Student: The target is a bacterial YCII-related domain-containing protein: MKEYLLLFRNLSGENNYILTPQDMAEDMPAWQSWIGNIAMQGKLISTQPIEYEGKIVSNQGINQCPDKTESNLLVAGYLICKADDLTEVEGWSKNCPILKYPHGSVEIRPIIPFPNN

The starting design is an antibody Fv: VH: EVQLVESGAEVKKPGSSVKVSCKASGDFFWFYLFSWVRQAPGQGLEWMGGIVPLFGTANYAQKFQGRVTITADESTSTAYMELSSLRSEDTAVYYCARKLFFVPPESPELRGSEVWGQGTTVTVSS VL: QSALTQPASVSGSLGQSVTISCTGSSSDGKNLIYVSWYQQHPGKAPNLMIYDTNRASGVSNRFSGSKSGNTASLTISGLQAEDEADYYCSSYAKFIVIVFGGGTKLTVL

Predicted complex (target, then binder):
């Protein structure tokens, strides 16, 4: 089986989408169910929610993330799974709870095998 | 079948710490929520904290933040709770409980798969 | 104070019905999340009776759970002597964090 990284993105900012601890708890049942389907197939490797606030380190310095002056799609969580192919992961992703939000998305990235192919 | 076996009763002095173990059986160790719940004599249930081993970090009730440490060891299928700086009001029965945290939609009855340990009595006295 | 409010006690006669309420914080209108109901007899560990609105395995159909907005209810019909116990509700408060109600002592008259 190949490994895949899923990035759950949503719009973040003061006026568009702000999660509170209570909002995260209210979304939890849908996430528990969706992740549960992947887990019970033995295909879940890792998953974590990710905080909206962070930093970007570049050659130009350290900047805050998110930038409040922009409507940005931020990573709100990730999942690493194993699957036979990308089509299988696409099939799961169509039911991902993040998609209830108008700007929610799942980005699917095949992981390069390590090492020697 | 599925059982949670807690370590034996403890008698402790104020200011010391106690570590209670909770050995689990069954599949999907990584996907359970292990909770620690205490009950002082004549009092109600009080959730102290819990861990989903897949996430690797524990979550605590605000009241116990800084005094409680919850860990899990997959190789032994055992969860641990350590409470430090013990006081006489920490005298209680300490329960571990396990429920499936990730539940597939086709098996909703698994949300009812919750198991409790027998309880560990911790007595804090001089 | 607990985030979940239960009556301290309720009573009912053999064969009758009682309802135990569990209310979350009303100040911000937040809903209860995955409410569970537990029965505890003296000297024993709590026993899961209701998860969300479903009965746990082996639980009599005399026990039913419901939820409307910020209030969950446990209804016990056809009261029997062995129903005399303490009853607790629980809900998620935030990610993985659980809170219990203060408990309700049911007396069967």
């Amino acid at each position: 089986m190949k490994e895949y990284l899923l990035l759950f993105r949503n719009l973040s900012g003061e006026n568009n989408y702000i999660l509170t601890p209570q909002d995260m708890a209210e979304d939890m049942p849908a996430w528990q169910s969706w992740i549960g389907n992947i887990a019970m197939q033995g295909k879940l490797i890792s998953t974590q929610p990710i905080e909206y606030e962070g930093k970007i380190v570049s050659n130009q310095g350290i900047n805050q993330c998110p930038d409040k002056t922009e409507s940005n799609l931020l990573v709100a969580g990730y999942l690493i799974c194993k699957a036979d192919d990308l089509t299988e992961v696409e099939g799961w992703s169509k039911n991902c709870p993040i998609l209830k939000y108008p700007h929610g998305s799942v980005e699917i990235r095949p992981i390069i095998p390590f090492p020697n192919n | 079948e599925v059982q949670l076996v807690e370590s034996g009763a403890e008698v402790k002095k104020p200011g010391s710490s106690v570590k209670v173990s909770c050995k689990a059986s069954g599949d999907f160790f990584w996907f359970y929520l292990f909770s620690w719940v205490r009950q002082a004599p004549g009092q109600g249930l009080e959730w102290m904290g819990g861990i989903v081993p897949l996430f690797g970090t524990a979550n605590y009730a605000q009241k116990f933040q800084g005094r409680v440490t919850i860990t899990a060891d997959e190789s032994t299928s055992t969860a641990y709770m350590e409470l430090s700086s013990l006081r006489s009001e920490d005298t209680a029965v300490y329960y571990c409980a396990r429920k499936l945290f990730f539940v597939p939609p086709e098996s909703p009855e698994l949300r009812g798969s919750e198991v409790w340990g027998q309880g560990t009595t911790v007595t804090v006295s001089s | 104070q607990s985030a979940l409010t239960q009556p301290a006690s309720v009573s009912g006669s053999l064969g009758q019905s009682v309802t135990i309420s569990c209310t979350g914080s009303s100040s911000d209108g937040k809903n209860l999340i995955y409410v569970s109901w537990y029965q505890q007899h003296p000297g024993k560990a709590p026993n899961l009776m209701i998860y969300d609105t479903n009965r746990a395995s082996g639980v009599s159909n005399r026990f039913s759970g419901s939820k409307s907005g910020n209030t969950a209810s446990l209804t016990i019909s056809g009261l029997q002597a062995e129903d005399e116990a303490d009853y607790y509700c629980s809900s998620y408060a935030k990610f993985i964090v659980i809170v219990f109600g203060g408990g309700t002592k049911l007396t069967v008259l």

How does it sit?

Tutor: The structures and outcomes here are all computed predictions about the interface, not measurements. Numbering runs sequentially along each chain.

Heavy-chain CDR-H3 lies along the target's helical stretch from Met28 to Met40. CDR-H1 meets target Ala39, Met40 and Leu44, while CDR-H2 reaches the strand carrying Thr47 and Gln48. The light chain covers target residues between Pro21 and Pro29, plus Pro49.

Student: With that as the template, the best design so far, what does heavy-chain glutamate 106 to aspartate do?

Tutor: Glu106 only grazes target Asn37. Predicted affinity holds level, and the template stays. The shorter aspartate has no lasting contact, but there was probably little to lose.

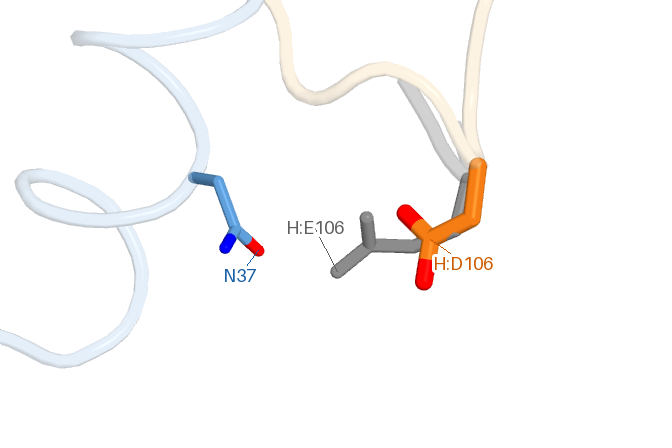
Heavy-chain glutamate 106 to aspartate near target Asn37, with the old side chain gray, the new one orange and the target blue. Throughout, dashed lines are the polar contacts of just the one model drawn; only those that persist from model to model count as bonds in the text.

Student: And heavy-chain phenylalanine 102 to tyrosine?

Tutor: Phe102 rests against target Gln32 and Ile35. Predicted affinity falls sharply, and no reliable binding arrangement emerges. Tyrosine adds only a hydroxyl, so the site may lack room or a partner for that polar group.

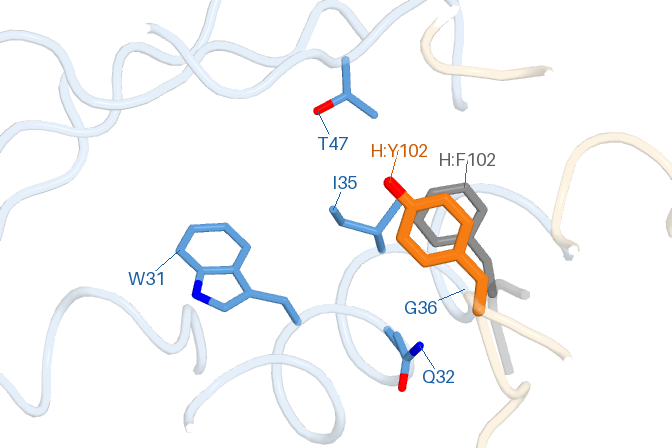
Heavy-chain phenylalanine 102 to tyrosine, with target Trp31, Gln32 and Ile35.

Student: What about heavy-chain leucine 54 to phenylalanine together with phenylalanine 55 to isoleucine?

Tutor: Leu54 touches target Leu44. Phe55 lies against target Thr47 and Gln48, with a backbone hydrogen bond to the latter. Predicted affinity is about the same, so neither mutation is kept. Phe54 spreads across target Leu44 through Thr47, Ile55 retains only the hydrogen bond, and heavy-chain Arg111 gains one to target Gln32. Packing gained at one position may offset packing lost next door.

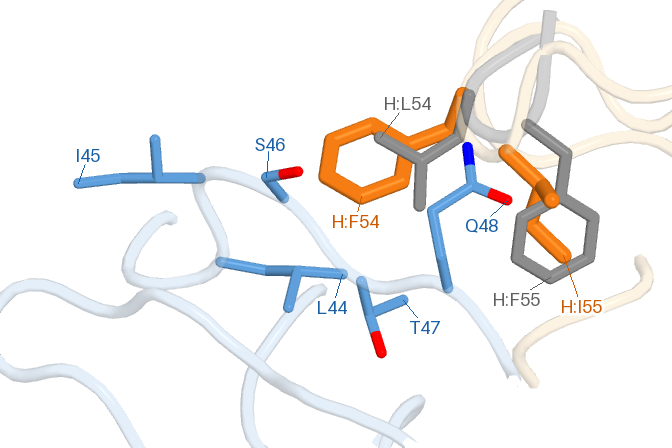
Heavy-chain leucine 54 to phenylalanine and phenylalanine 55 to isoleucine, with target Leu44 through Gln48.

Student: How does heavy-chain leucine 100 to valine fare?

Tutor: Leu100 just brushes target Met40. Predicted affinity falls, and the binder's placement becomes uncertain. So faint a contact hardly explains this; perhaps valine, branched close to the backbone, alters the loop's shape.

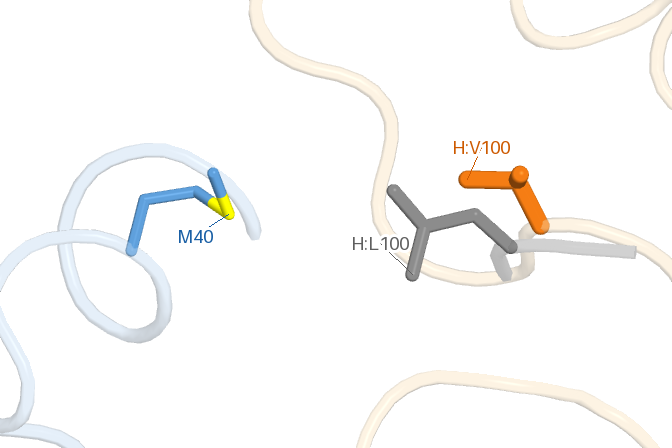
Heavy-chain leucine 100 to valine, with target Met40.

Student: And heavy-chain phenylalanine 55 to proline?

Tutor: This replaces the ring on target Thr47 and Gln48. There is a large fall in predicted affinity, with no dependable structure to inspect. Proline lacks both the aromatic ring and a backbone NH, so it could disrupt packing and hydrogen bonding together.

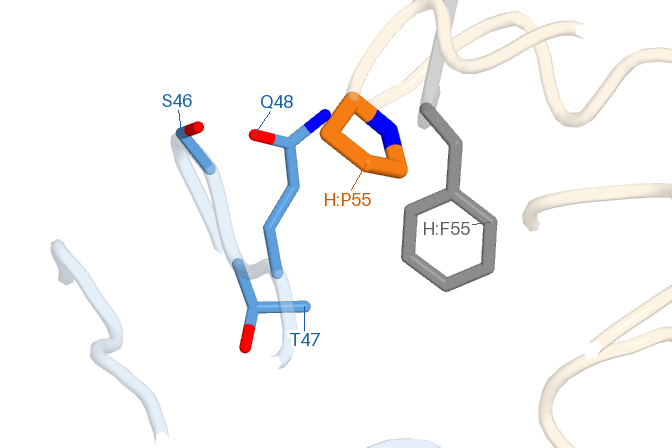
Heavy-chain phenylalanine 55 to proline, with target Ser46, Thr47 and Gln48.

Student: What happens with heavy-chain glutamate 106 to tyrosine?

Tutor: The glutamate, again, is only just within reach of target Asn37. Predicted affinity hardly moves, and the template stands. Tyrosine does settle against Asn37, but with aspartate also neutral, this position seems to contribute little.

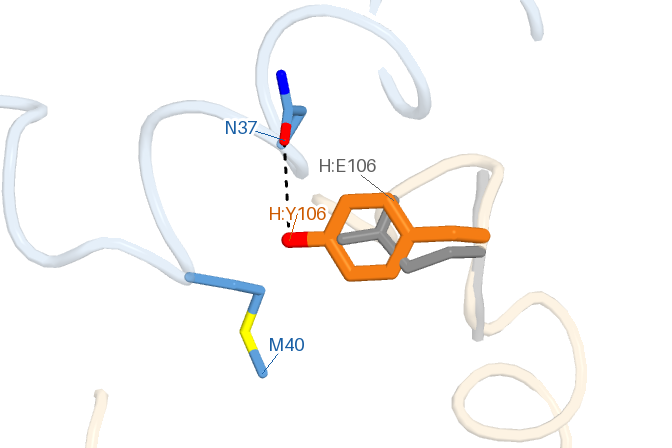
Heavy-chain glutamate 106 to tyrosine, with target Asn37 and Met40.

Student: The next trial pairs heavy-chain phenylalanine 102 to histidine with proline 104 to leucine. What follows?

Tutor: Phe102 contacts target Gln32 and Ile35, while Pro104 fits against Gly36, Asn37 and Met40. Predicted affinity falls steeply, leaving no trustworthy model of the complex. Histidine is more polar, and leucine may crowd the helix or loosen the loop, but their effects cannot be separated.

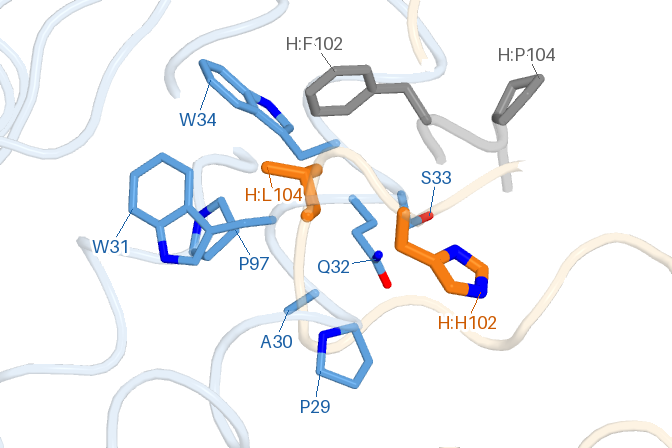
Heavy-chain phenylalanine 102 to histidine and proline 104 to leucine, laid onto the template's pose, with target Pro29 through Trp34.

Student: Suppose heavy-chain proline 104 to leucine comes with phenylalanine 55 to tryptophan instead?

Tutor: The proline sits over target Gly36 on the helix, and the phenylalanine over Thr47 and Gln48 on the strand. Predicted affinity again falls a long way, and the binding geometry is unresolved. Leucine is common to both trials, which casts suspicion on it without isolating it.

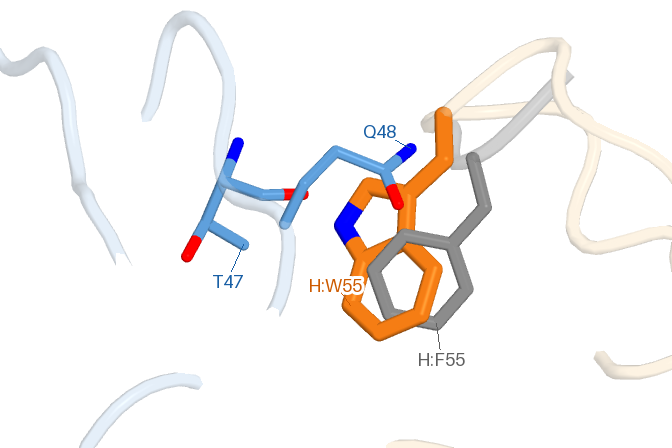
Heavy-chain phenylalanine 55 to tryptophan, with target Thr47 and Gln48.

Student: What of heavy-chain phenylalanine 101 to leucine with light-chain tyrosine 34 to threonine?

Tutor: Phe101 presses on target Met28 and Gln32 and makes a backbone hydrogen bond to Gln32. Tyr34 covers target Pro29. Predicted affinity falls, with no convincing placement. Smaller side chains probably cover the helix less well, though either mutation could be responsible.

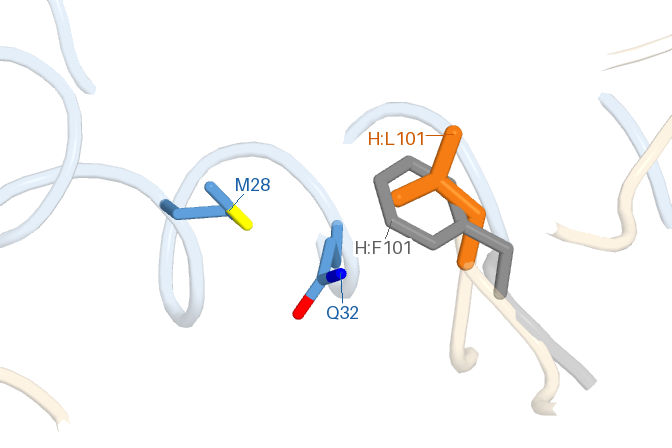
Heavy-chain phenylalanine 101 to leucine, with target Met28 and Gln32.

Student: And heavy-chain tryptophan 30 to arginine?

Tutor: Trp30, in CDR-H1, has no consistent contact with the target. Predicted affinity rises, and this variant becomes the template. Arg30 hydrogen-bonds to the backbone of target Ile45. Its long, flexible side chain likely brings a donor to an available carbonyl on the strand.

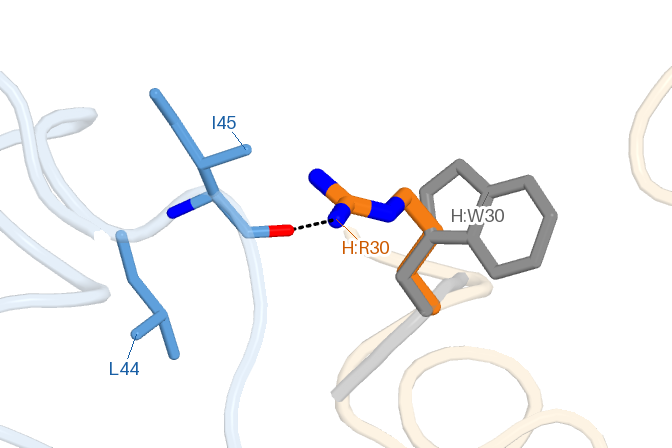
Heavy-chain tryptophan 30 to arginine, with target Leu44 and Ile45.

Student: How about heavy-chain phenylalanine 55 to tryptophan with light-chain isoleucine 33 to alanine?

Tutor: Phe55 still lies on target Thr47 and Gln48, and Ile33 touches target Ala25 and Pro29. Predicted affinity falls far below the new template's, and the contacts cannot be read reliably. Tryptophan may be too bulky and alanine too small, but neither is tried alone.

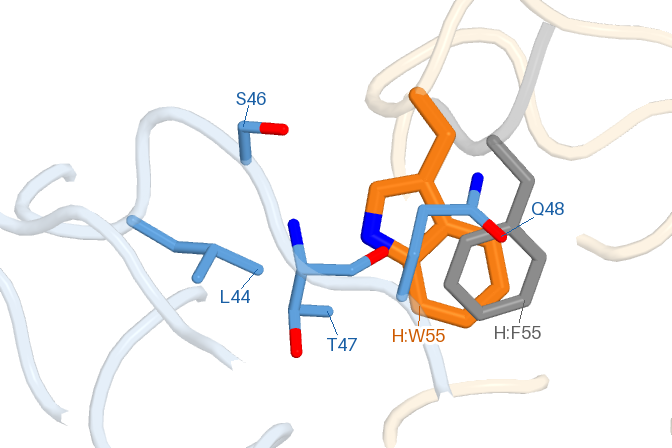
Heavy-chain phenylalanine 55 to tryptophan, with target Leu44, Ser46, Thr47 and Gln48.

Student: What does heavy-chain proline 105 to glutamate do?

Tutor: Pro105 leans on target Ser33. The mutation brings a rise in predicted affinity and joins Arg30 in the template. Glu105 makes backbone hydrogen bonds to target Ser33 and Asn37. Replacing proline frees an NH and relaxes the backbone, which may matter more than the added charge.

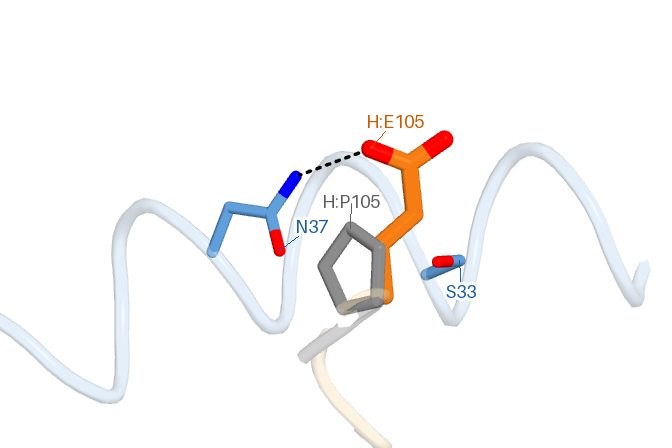
Heavy-chain proline 105 to glutamate, with target Ser33 and Asn37.

Student: And light-chain glycine 29 to isoleucine with lysine 94 to glycine?

Tutor: In this template, neither residue touches the target steadily. Predicted affinity rises, and both mutations are carried forward. Ile29 skims target Gln22, and Gly94 skims Pro21, Ala25 and Met28. Nearby, light-chain Asn31 gains a hydrogen bond to target Glu26, and light-chain Ile33 gains packing against Glu26 and Pro29. Heavy-chain Val103 loses its backbone bond to target Gln32. The benefit looks indirect, perhaps a resettling of the light-chain loops, and cannot be assigned to either mutation.

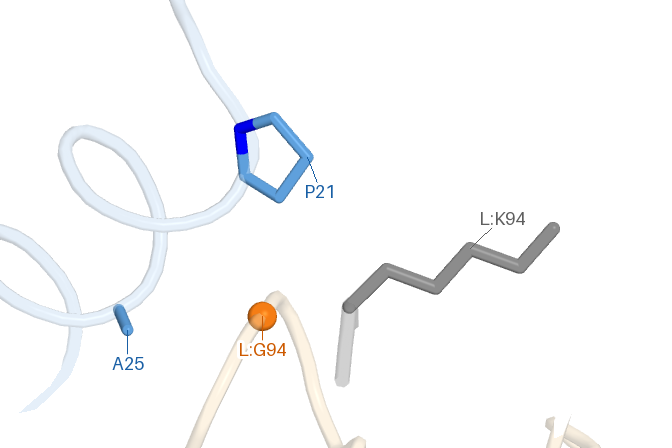
Light-chain lysine 94 to glycine, with target Pro21 and Ala25.

Student: What about heavy-chain phenylalanine 55 to serine?

Tutor: Phe55 supplies packing on target Thr47 and Gln48 as well as its backbone bond. Predicted affinity falls, so phenylalanine stays. Serine keeps the bond to Gln48 but loses the packing, and a new contact between heavy-chain Phe102 and target Leu44 does not compensate. The ring itself appears to matter.

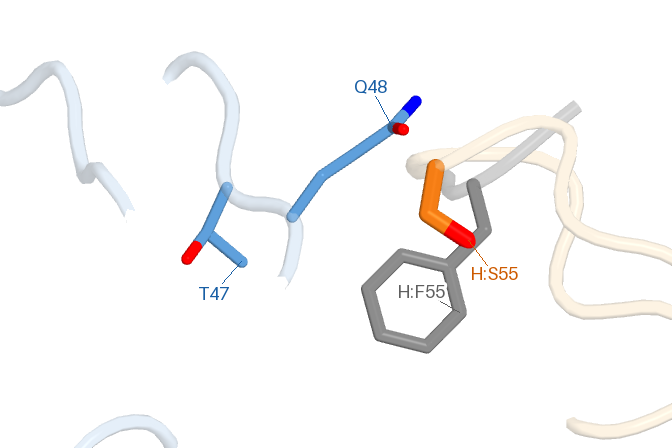
Heavy-chain phenylalanine 55 to serine, with target Thr47 and Gln48.

Student: How does heavy-chain valine 103 to asparagine fare alongside light-chain phenylalanine 95 to tryptophan?

Tutor: Val103 lightly touches target Gln32, Ser33 and Gly36, while Phe95 now sits against target Met24 and Pro49. With this pair predicted affinity falls, and the template is retained. Asn103 makes the same faint contacts, and Trp95 trades Pro49 for Met28. That shift, or asparagine's polarity, could be the cost.

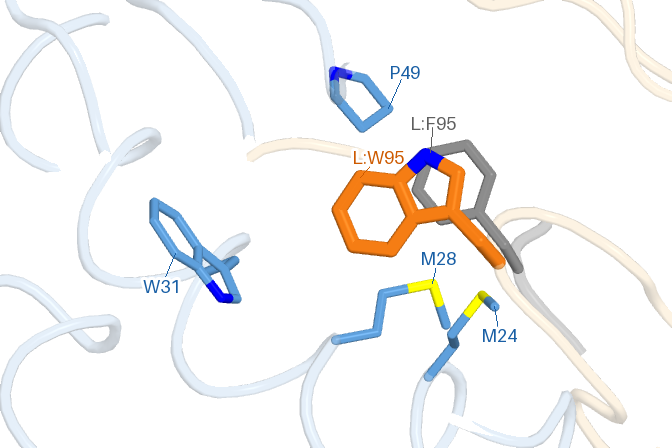
Light-chain phenylalanine 95 to tryptophan, with target Met24, Met28, Trp31 and Pro49.

Student: And heavy-chain leucine 110 to methionine?

Tutor: Leu110 makes no persistent target contact. Predicted affinity is essentially unchanged, so leucine stays. Methionine makes none either, which probably explains the indifference.

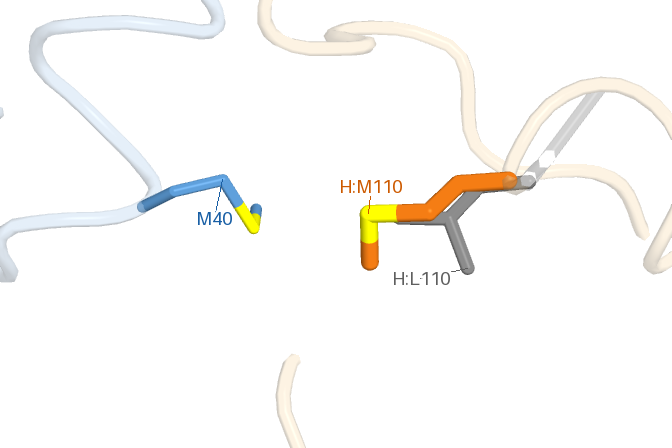
Heavy-chain leucine 110 to methionine, with target Met40.

Student: Which design ranks highest overall?

Tutor: The one with heavy-chain Arg30 and Glu105 and light-chain Ile29 and Gly94. Its predicted affinity is far above the starting design's, although confidence in its modelled interface is moderate.

Its sequence is: VH: EVQLVESGAEVKKPGSSVKVSCKASGDFFRFYLFSWVRQAPGQGLEWMGGIVPLFGTANYAQKFQGRVTITADESTSTAYMELSSLRSEDTAVYYCARKLFFVPEESPELRGSEVWGQGTTVTVSS VL: QSALTQPASVSGSLGQSVTISCTGSSSDIKNLIYVSWYQQHPGKAPNLMIYDTNRASGVSNRFSGSKSGNTASLTISGLQAEDEADYYCSSYAGFIVIVFGGGTKLTVL

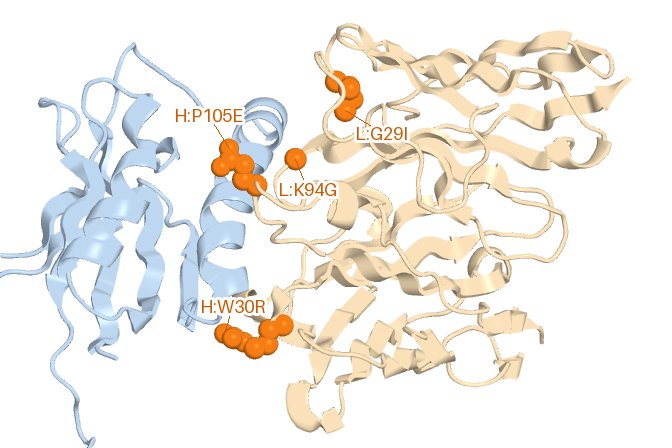
The whole final complex, with the target pale blue, the binder pale orange and side chains that differ from the start as orange spheres.

Student: So what does this target want from a binder?

Tutor: The predictions favor aromatic packing, with heavy-chain Phe101 and Phe102 on the helix around target Gln32, and Phe55 on the strand at target Thr47 and Gln48. Around these they favor hydrogen bonds, from heavy-chain Arg30 to the backbone of target Ile45, and from the backbone of heavy-chain Glu105 to target Asn37.

On the evidence of paired mutations only, they also favor keeping compact heavy-chain Pro104, hydrophobic light-chain Ile33 and aromatic light-chain Tyr34 and Phe95, and combining light-chain Ile29 with Gly94.

In the heavy chain, positions 106 and 110 seem to offer little. The predictions argue against a hydroxyl on the ring at 102, valine at 100, and proline, serine or possibly tryptophan at 55, where losing the ring is tolerated only in the variant that gains one at 54.